Designing a minibinder for a bacterial calcineurin-like phosphoesterase

How does a small protein grip a surface where greasy side chains lie among charged ones? Covering nonpolar groups frees water, but a polar group that loses its water needs a new partner. This is the problem posed by a largely helical site on our target, a bacterial calcineurin-like phosphoesterase domain-containing protein.

Target sequence: MRTLAIGDIHGSLAALETLASALCIKKDDTLVMLGDYVDRGPDSRGVVEYLLALRGRANLVTLLGNHEIAMMDSRRDRKMLAQWLALFGGEATLASYGVPALGEVPSAHWEFFKSCRAYYETDTDFFVHAGAAPDLPLDRQPADMLFWKRFENPAPHCSGKRMICGHTIQSGGVPRDLGHAVCLDTAAYDGDGWLTCLDTRANRYWQANNRRELREGMLGRG

Starting binder, 65 residues: MSSTLYIPIEYKPEDLTVKQLKVVVALYEEDVEEFEREGHPDYDMIEKIFEIFSKALEEKEEEEQ

The predicted pose of the binder on its target:
């Protein structure tokens, strides 16, 4: 029984399928998806459909990323819509649905985004999209910490648990491990990028890209 | 909070393309006009942000010449 965490997918369906197949996902596995399923990459709709189907195949935990927030806010805020399309890579998301506007995105997909959590917690780790203020309990974290804070040498959290997060792209294409915090965003959507999956107990990770190539490694630095 | 205030949190002006900067500058220009009209307490802040991104746009347009 494994607890696996997957970094920012950003429409990288081929990478996600490659990882899931290679890991031989089992029904008693817990998969923690760290948010940012949409935007930039080629198949945001396909990623959401895949995650919906994955609910019947494992214990799936889906976190909310800032890109899902931006997409949801774009439905009612024209300035956010302009930013989402121009800056967040939202044009790729619309293209993946084959629709001219957000009003035609299936209601099941809006319900998926609304069901996403702000954080998840095990005995030894907690999972957030971006970050957490080190002196606040998880249920009191401000939105700017949970969804927007860049991974810039964060301090250990007062819970004593290891933070596992995404959001901040790691140069060099491998997860960043500080011991008390691990960032898994390895730019899956990029032509030279990878989607990272961490086995949180084994401290072993796998990476796949949109060319369906696979590699692996171990966390080993504090 | 106005949605345009997320831009400085997420993006630095030097990281944006000319196309992206044009969108951002237009949005800030709207906010500057709105905030001035309303007497908004963040007027000085949004005006300063607008100037920073407008200068970045100018510089990038010159580089692309």
């Amino acid at each position: 029984m494994r607890t696996l965490a997957i970094g920012d997918i950003h429409g990288s369906l081929a990478a996600l399928e490659t990882l899931a197949s290679a890991l031989c996902i089992k029904k008693d596995d817990t998969l923690v998806m760290l948010g940012d399923y949409v935007d930039r990459g080629p198949d945001s709709r396909g990623v959401v459909e895949y995650l919906l189907a994955l609910r019947g195949r494992a214990n799936l935990v889906t976190l909310l990323g800032n890109h899902e927030i931006a997409m949801m806010d774009s439905r009612r805020d024209r300035k956010m819509l302009a930013q989402w399309l121009a800056l967040f890579g939202g044009e790729a998301t619309l293209a993946s649905y084959g629709v001219p506007a957000l009003g035609e995105v299936p209601s099941a997909h809006w319900e998926f985004f609304k069901s996403c959590r702000a954080y998840y917690e095990t005995d030894t780790d907690f999972f957030v999209h971006a970050g957490a203020a080190p002196d606040l309990p998880l249920d009191r974290q401000p939105a700017d910490m949970l969804f927007w804070k860049r991974f810039e040498n964060p301090a250990p959290h007062c819970s004593g648990k290891r933070m596992i997060c995404g959001h901040t792209i790691q140069s060099g294409g491998v997860p960043r491990d500080l011991g008390h915090a691990v960032c898994l965003d390895t730019a899956a959507y990029d032509g030279d990028g990878w989607l990272t999956c961490l086995d949180t107990r084994a401290n072993r990770y796998w990476q796949a890209n949109n060319r369906r190539e696979l590699r692996e490694g171990m966390l080993g630095r504090g | 909070m106005s949605s345009t205030l997320y831009i400085p949190i997420e993006y630095k002006p030097e990281d944006l393309t000319v196309k992206q900067l044009k969108v951002v500058v237009a949005l800030y220009e709207e906010d500057v006009e709105e905030f001035e009209r309303e007497g908004h307490p963040d007027y000085d802040m949004i005006e300063k942000i607008f100037e920073i991104f407008s200068k970045a746009l100018e510089e990038k347009e010159e580089e692309e010449q």

Every structure and outcome here comes from computer prediction, with no laboratory measurement behind it. Each design is compared with the parent sequence, the best one so far. Target residues are marked as such, and all others belong to the binder.

1. Problem: What follows from Leu16Trp + Leu27Ile, in a loop and helix 2 respectively? Solution: The pair is predicted to diminish binding greatly, so the parent sequence stays. Leu16 originally rests on target Leu87, and Leu27 on target Lys79, Ala82 and Gln83. The edited binder cannot be placed reliably. Added bulk or altered branching may spoil the fit, but the two effects cannot be separated.

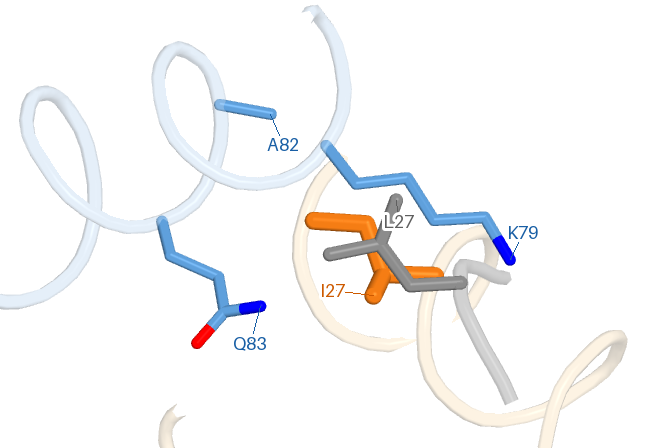
Leu27Ile is shown with target Lys79, Ala82 and Gln83, with the old side chain gray, the new one orange and target residues blue. Here and below, any dashes link polar atoms that lie close in one sampled model; the text goes by what most predictions agree on, which may be fewer bonds.

2. Problem: How does Tyr11Lys + Glu34Lys, in a loop and helix 2, fare? Solution: It is predicted to diminish binding sharply and is dropped. In the parent sequence, Tyr11 lies against target Leu87 and hydrogen-bonds to its backbone, while Glu34 forms a salt bridge with target Lys79. No dependable complex emerges with the lysines, plausibly because one puts charge beside a nonpolar group and the other faces a like charge.

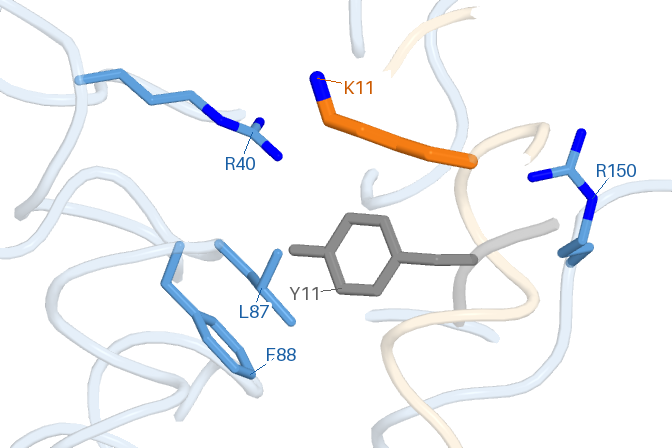
Tyr11Lys is shown with target Arg40, Leu87, Phe88 and Arg150.

3. Problem: What about Tyr11Phe + Lys22Gln, again in the loop and helix 2? Solution: This design is predicted to boost binding and becomes the parent sequence. Phe11 gives up the hydrogen bond but touches target Phe88 as well as Leu87, suggesting that a plain ring suits this greasy patch. Position 22 has no lasting target contact in either form, though it may still contribute.

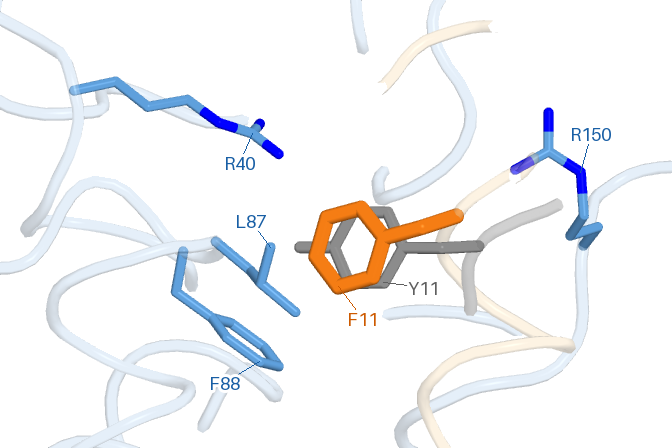
Tyr11Phe is shown with target Arg40, Leu87, Phe88 and Arg150.

4. Problem: What happens with Tyr6Asp + Glu34Asn, in helices 1 and 2? Solution: Predicted binding is greatly diminished, and neither edit is kept. Tyr6 normally leans on target Trp148, and Glu34 pairs with target Lys79. The new binder's placement is uncertain, but aspartate offers no ring and asparagine no charge, so both interactions probably suffer.

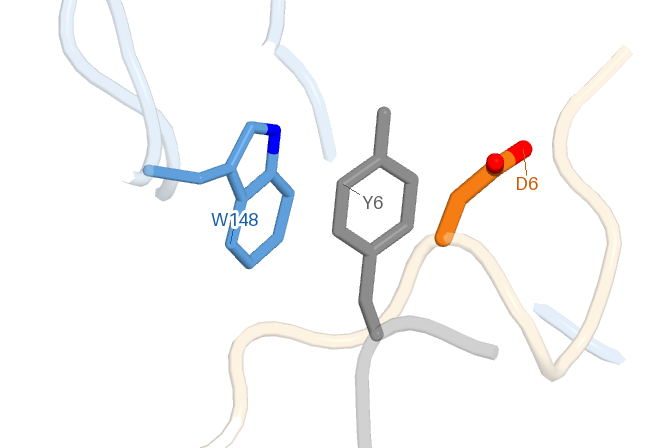
Tyr6Asp, overlaid on the parent's pose, is shown with target Trp148.

5. Problem: How does the site respond to Tyr6Phe + Ile9Val, both in helix 1? Solution: The edits are predicted to diminish binding and are set aside. Phe6 still meets target Trp148, but Val9 loses isoleucine's glancing touch on target Trp148 and Arg150. Ser3 also loses a hydrogen bond to target Gln83. Shorter reach at position 9 is one possible cause, and the missing hydroxyl is another.

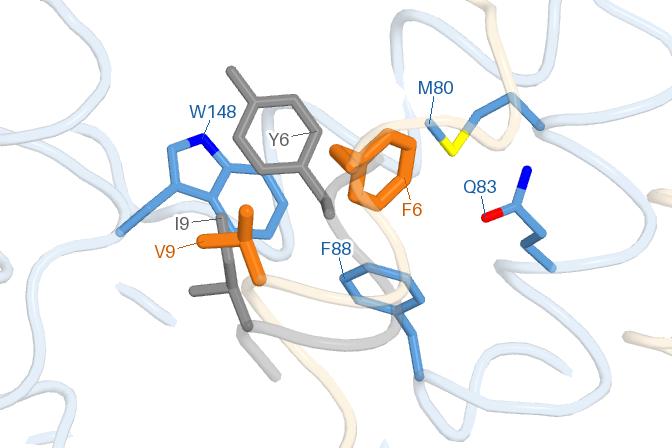
Tyr6Phe + Ile9Val is shown with target Met80, Gln83, Phe88 and Trp148.

6. Problem: What comes of Thr4Ile + Glu30Pro, in helices 1 and 2? Solution: Binding is predicted to diminish, so the parent sequence stands. Where Thr4 only grazes target Gln83, Ile4 settles on target Asp77 and Met80, but Pro30 forfeits the salt bridge to target Arg78 and may distort its helix. The binder shifts, bringing Ile7 against target Met80, Phe88 and Trp148 while Ser3 lets go of target Met80 and Gln83. The added packing apparently cannot repay those losses.

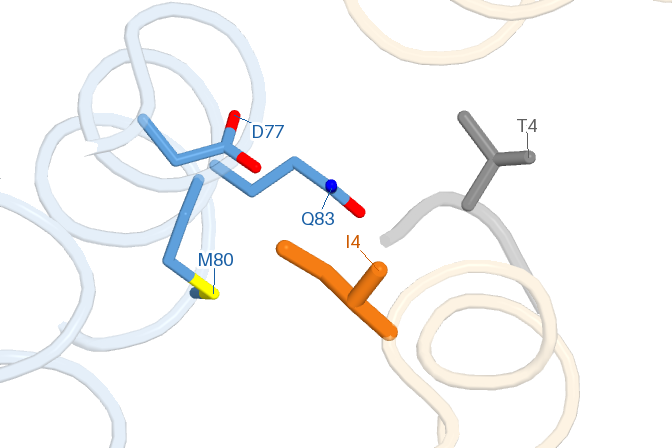
Thr4Ile is shown with target Asp77, Met80 and Gln83, with the old binder overlaid on the new pose.

7. Problem: What does Tyr6Thr + Val23Trp, in helices 1 and 2, do? Solution: It is predicted to diminish binding severely and is discarded. Beforehand, Tyr6 touches target Trp148 and Val23 sits on target Ala86; afterward, no arrangement is trustworthy. Threonine may cover too little of the target's ring, or Trp23 may be too large for a close approach to alanine.

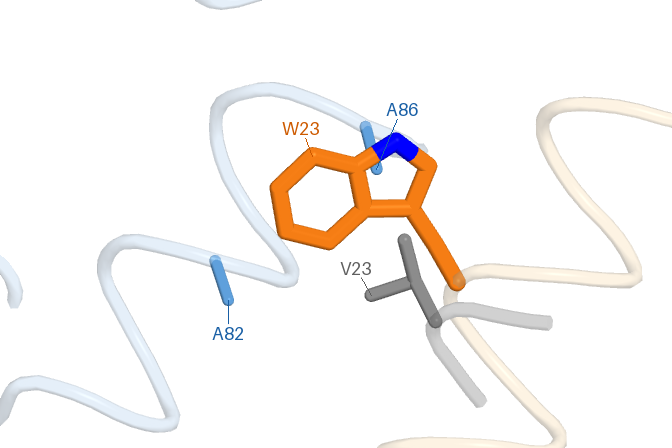
Val23Trp is shown with target Ala82 and Ala86.

8. Problem: Where does Phe11Gln + Gln20Val, in the loop and helix 2, lead? Solution: Modelled binding is greatly diminished, and the parent sequence is unchanged. Phe11 covers target Leu87 and Phe88, while Gln20 touches target Leu87 and hydrogen-bonds to the backbone of target Ala86. The variant finds no clear position, perhaps because glutamine is too polar for the first job and valine's side chain cannot make the hydrogen bond.

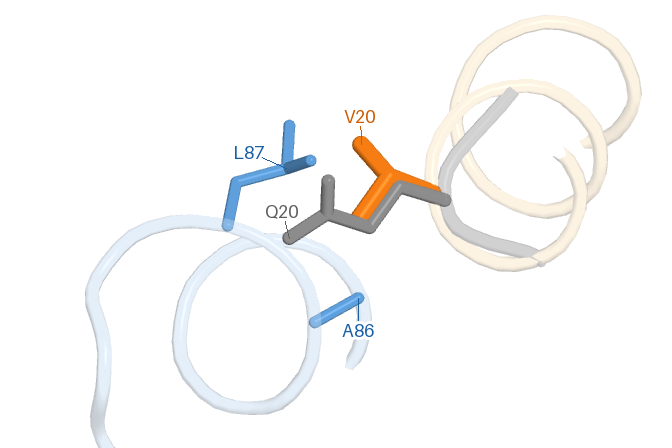
Gln20Val, overlaid on the parent's pose, is shown with target Ala86 and Leu87.

9. Problem: What is the effect of Ser3Ala + Val24Ala, in helices 1 and 2? Solution: Together they are predicted to diminish binding and are left behind. Ala3 stays against target Met80 but lacks serine's hydrogen bonds to target Gln83. Ala24 no longer reaches target Leu87, and Leu27 parts from target Gln83. Either the polar or the nonpolar losses could be responsible.

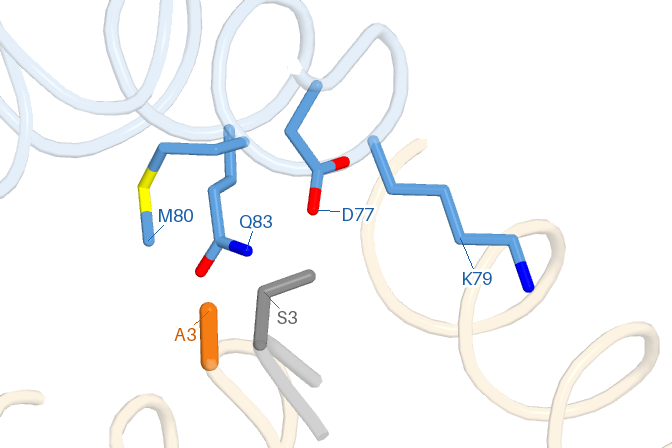
Ser3Ala is shown with target Asp77, Lys79, Met80 and Gln83.

10. Problem: What should we expect from Lys12Asp, a charge reversal in a loop? Solution: The edit is predicted to diminish binding and is not retained. Neither residue holds a contact with the target, yet the binder moves. Thr4 meets target Lys79 and Met80, and Ile7 meets target Met80, while Ser3 loses target Met80 and Gln83. The effect seems indirect, perhaps acting through loop shape.

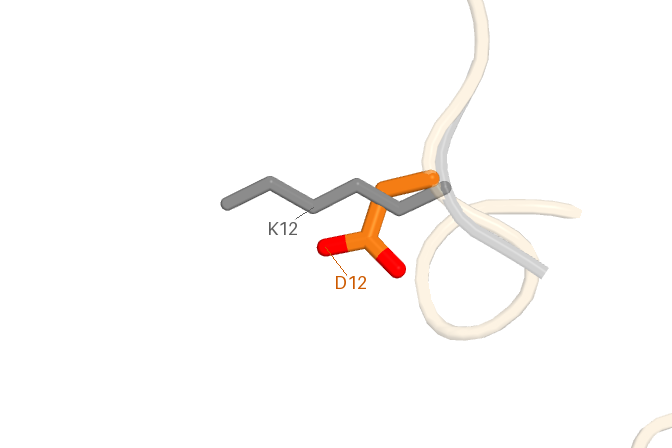
Lys12Asp is shown, with no target residue near enough to draw.

11. Problem: How does Ile7Thr + Phe11Asp, in helix 1 and the following loop, turn out? Solution: It is predicted to diminish binding steeply, so we keep the parent sequence. There, Ile7 lies on target Gln83 and Leu87, and Phe11 on target Leu87 and Phe88. The replacements give no convincing complex, probably because polar and charged groups are costly to bury against this patch.

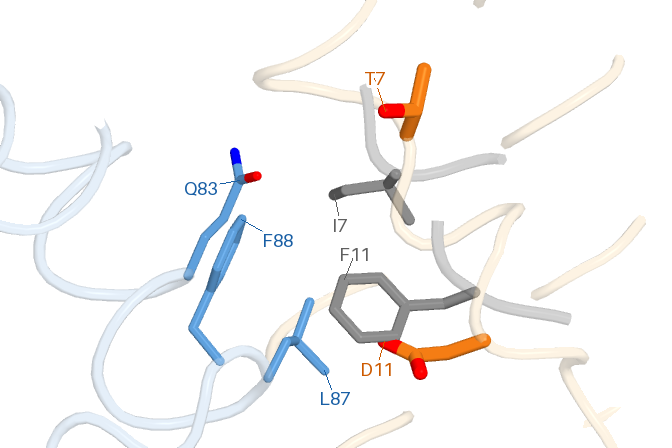
Ile7Thr + Phe11Asp is shown with target Gln83, Leu87 and Phe88.

12. Problem: What does Ile7Tyr do by itself in helix 1? Solution: This single edit is predicted to diminish binding greatly and is dropped. Isoleucine fits against target Gln83 and Leu87, whereas tyrosine leaves the binding geometry unresolved. Position 7 therefore matters in its own right, and likely needs a compact nonpolar side chain.

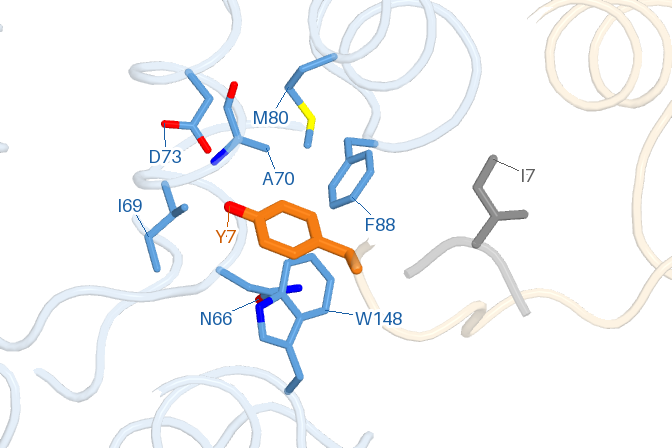
Ile7Tyr, overlaid on the parent's pose, is shown with target residues including Asn66, Met80, Phe88 and Trp148.

13. Problem: What results from Ile9Met + His40Ser, in helix 1 and a later loop? Solution: The pair is predicted to boost binding, and both edits enter the parent sequence. Ile9 merely brushes target Trp148 and Arg150; Met9 rests against that tryptophan and makes a backbone hydrogen bond to that arginine. A longer, flexible side chain plausibly reaches the ring better. Position 40 has no persistent target contact either way, but its share is not isolated.

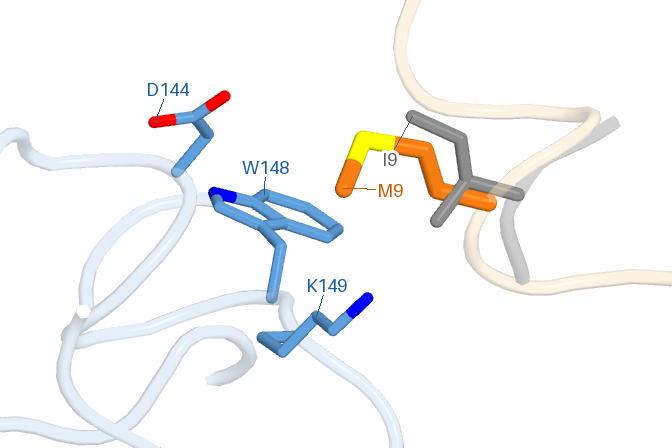
Ile9Met is shown with target Asp144, Trp148 and Lys149.

14. Problem: What about Glu10Trp + Glu34Asp, in helices 1 and 2? Solution: Predicted binding diminishes, and the design is set aside. Glu10 has a hydrogen bond to target Asn66 and a backbone hydrogen bond to target Arg150, which Trp10 trades for packing against target Met80, Phe88 and Trp148. Asp34 keeps the salt bridge to target Lys79, and Glu30 gains one there. However, Tyr6 and Met9 lose target Trp148, and Ser3 loses target Met80, so the large ring may be displacing its neighbors.

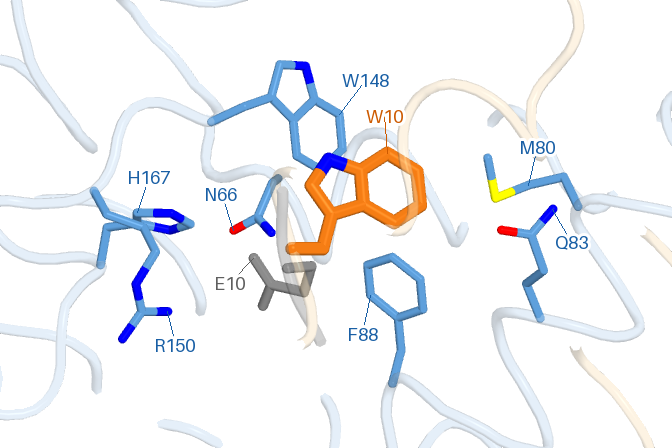
Glu10Trp is shown with target residues including Asn66, Met80, Phe88, Trp148 and Arg150.

15. Problem: How does Met45Arg + Ile49Leu, both in helix 3, fare? Solution: It is predicted to boost binding and is carried forward. Neither position steadily touches the target before or after, so contacts do not explain the gain. An effect on the binder's own fold is possible.

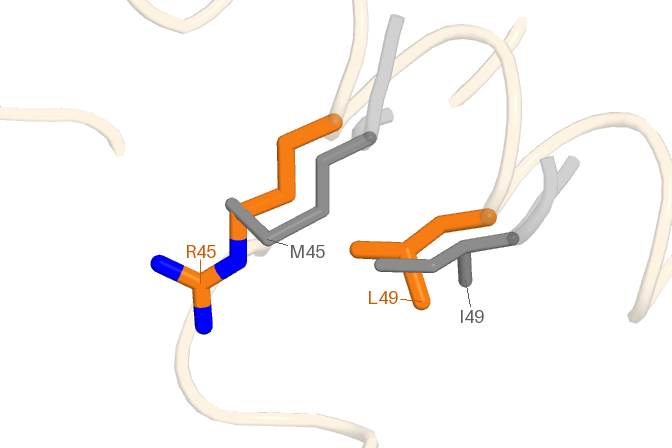
Met45Arg + Ile49Leu is shown, with no target residue near enough to draw.

16. Problem: What follows from Ser2Pro, just ahead of helix 1? Solution: The edit is predicted to boost binding and is kept. Neither serine nor proline has a stable target contact, leaving the cause open. Proline restricts the backbone and might steady neighboring Ser3.

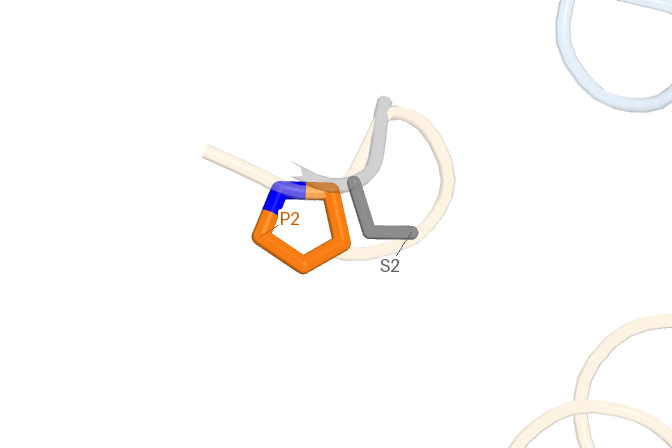
Ser2Pro is shown, with no target residue near enough to draw.

The best design overall carries Ser2Pro + Ile9Met + Tyr11Phe + Lys22Gln + His40Ser + Met45Arg + Ile49Leu. It is predicted to bind far better than the starting binder, with a confidently modelled interface.

Final sequence: MPSTLYIPMEFKPEDLTVKQLQVVVALYEEDVEEFEREGSPDYDRIEKLFEIFSKALEEKEEEEQ

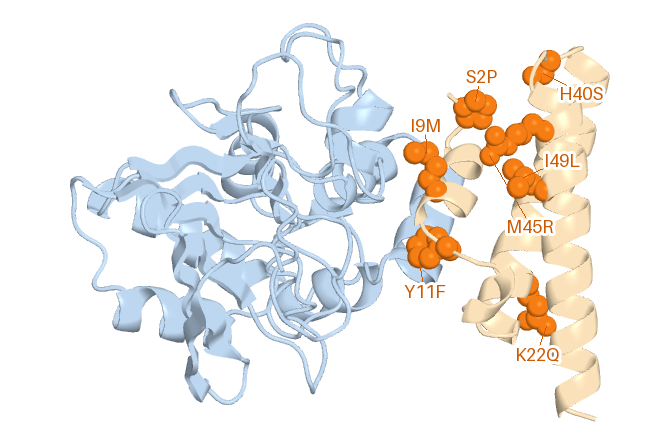
The whole final complex shows the target in pale blue and the binder in pale orange, with side chains that differ from the start as orange spheres.

What, then, does this target want? The predictions favor nonpolar cover for target Leu87, supplied by Ile7, Phe11, Leu16 and Val24, with Phe11 also reaching target Phe88. Alongside, modest aliphatic side chains at Val23 and Leu27 meet target Ala86 and Ala82 respectively, while aromatic Tyr6 and flexible Met9 lie against target Trp148.

Around this packing, the favored designs keep polar partners. Ser3 hydrogen-bonds to target Asp77 and Gln83, and Gln20 to the backbone of target Ala86. In the final model, Glu10 hydrogen-bonds to target Asn66 and His167 and forms a salt bridge with target Arg150. Acidic Glu30 pairs with target Arg78, and Asp31 and Glu34 with target Lys79.

The predictions disfavor tyrosine at position 7 and aspartate at 12. Less certainly, because those edits come in pairs, they disfavor strongly polar residues at 11, loss of the ring at 6, tryptophan at 10, 16 or 23, trimming Ser3, Gln20 or Val24, and removing the acids at 30 and 34. They also favor exploring positions outside the interface, where a change can matter without any steady target contact.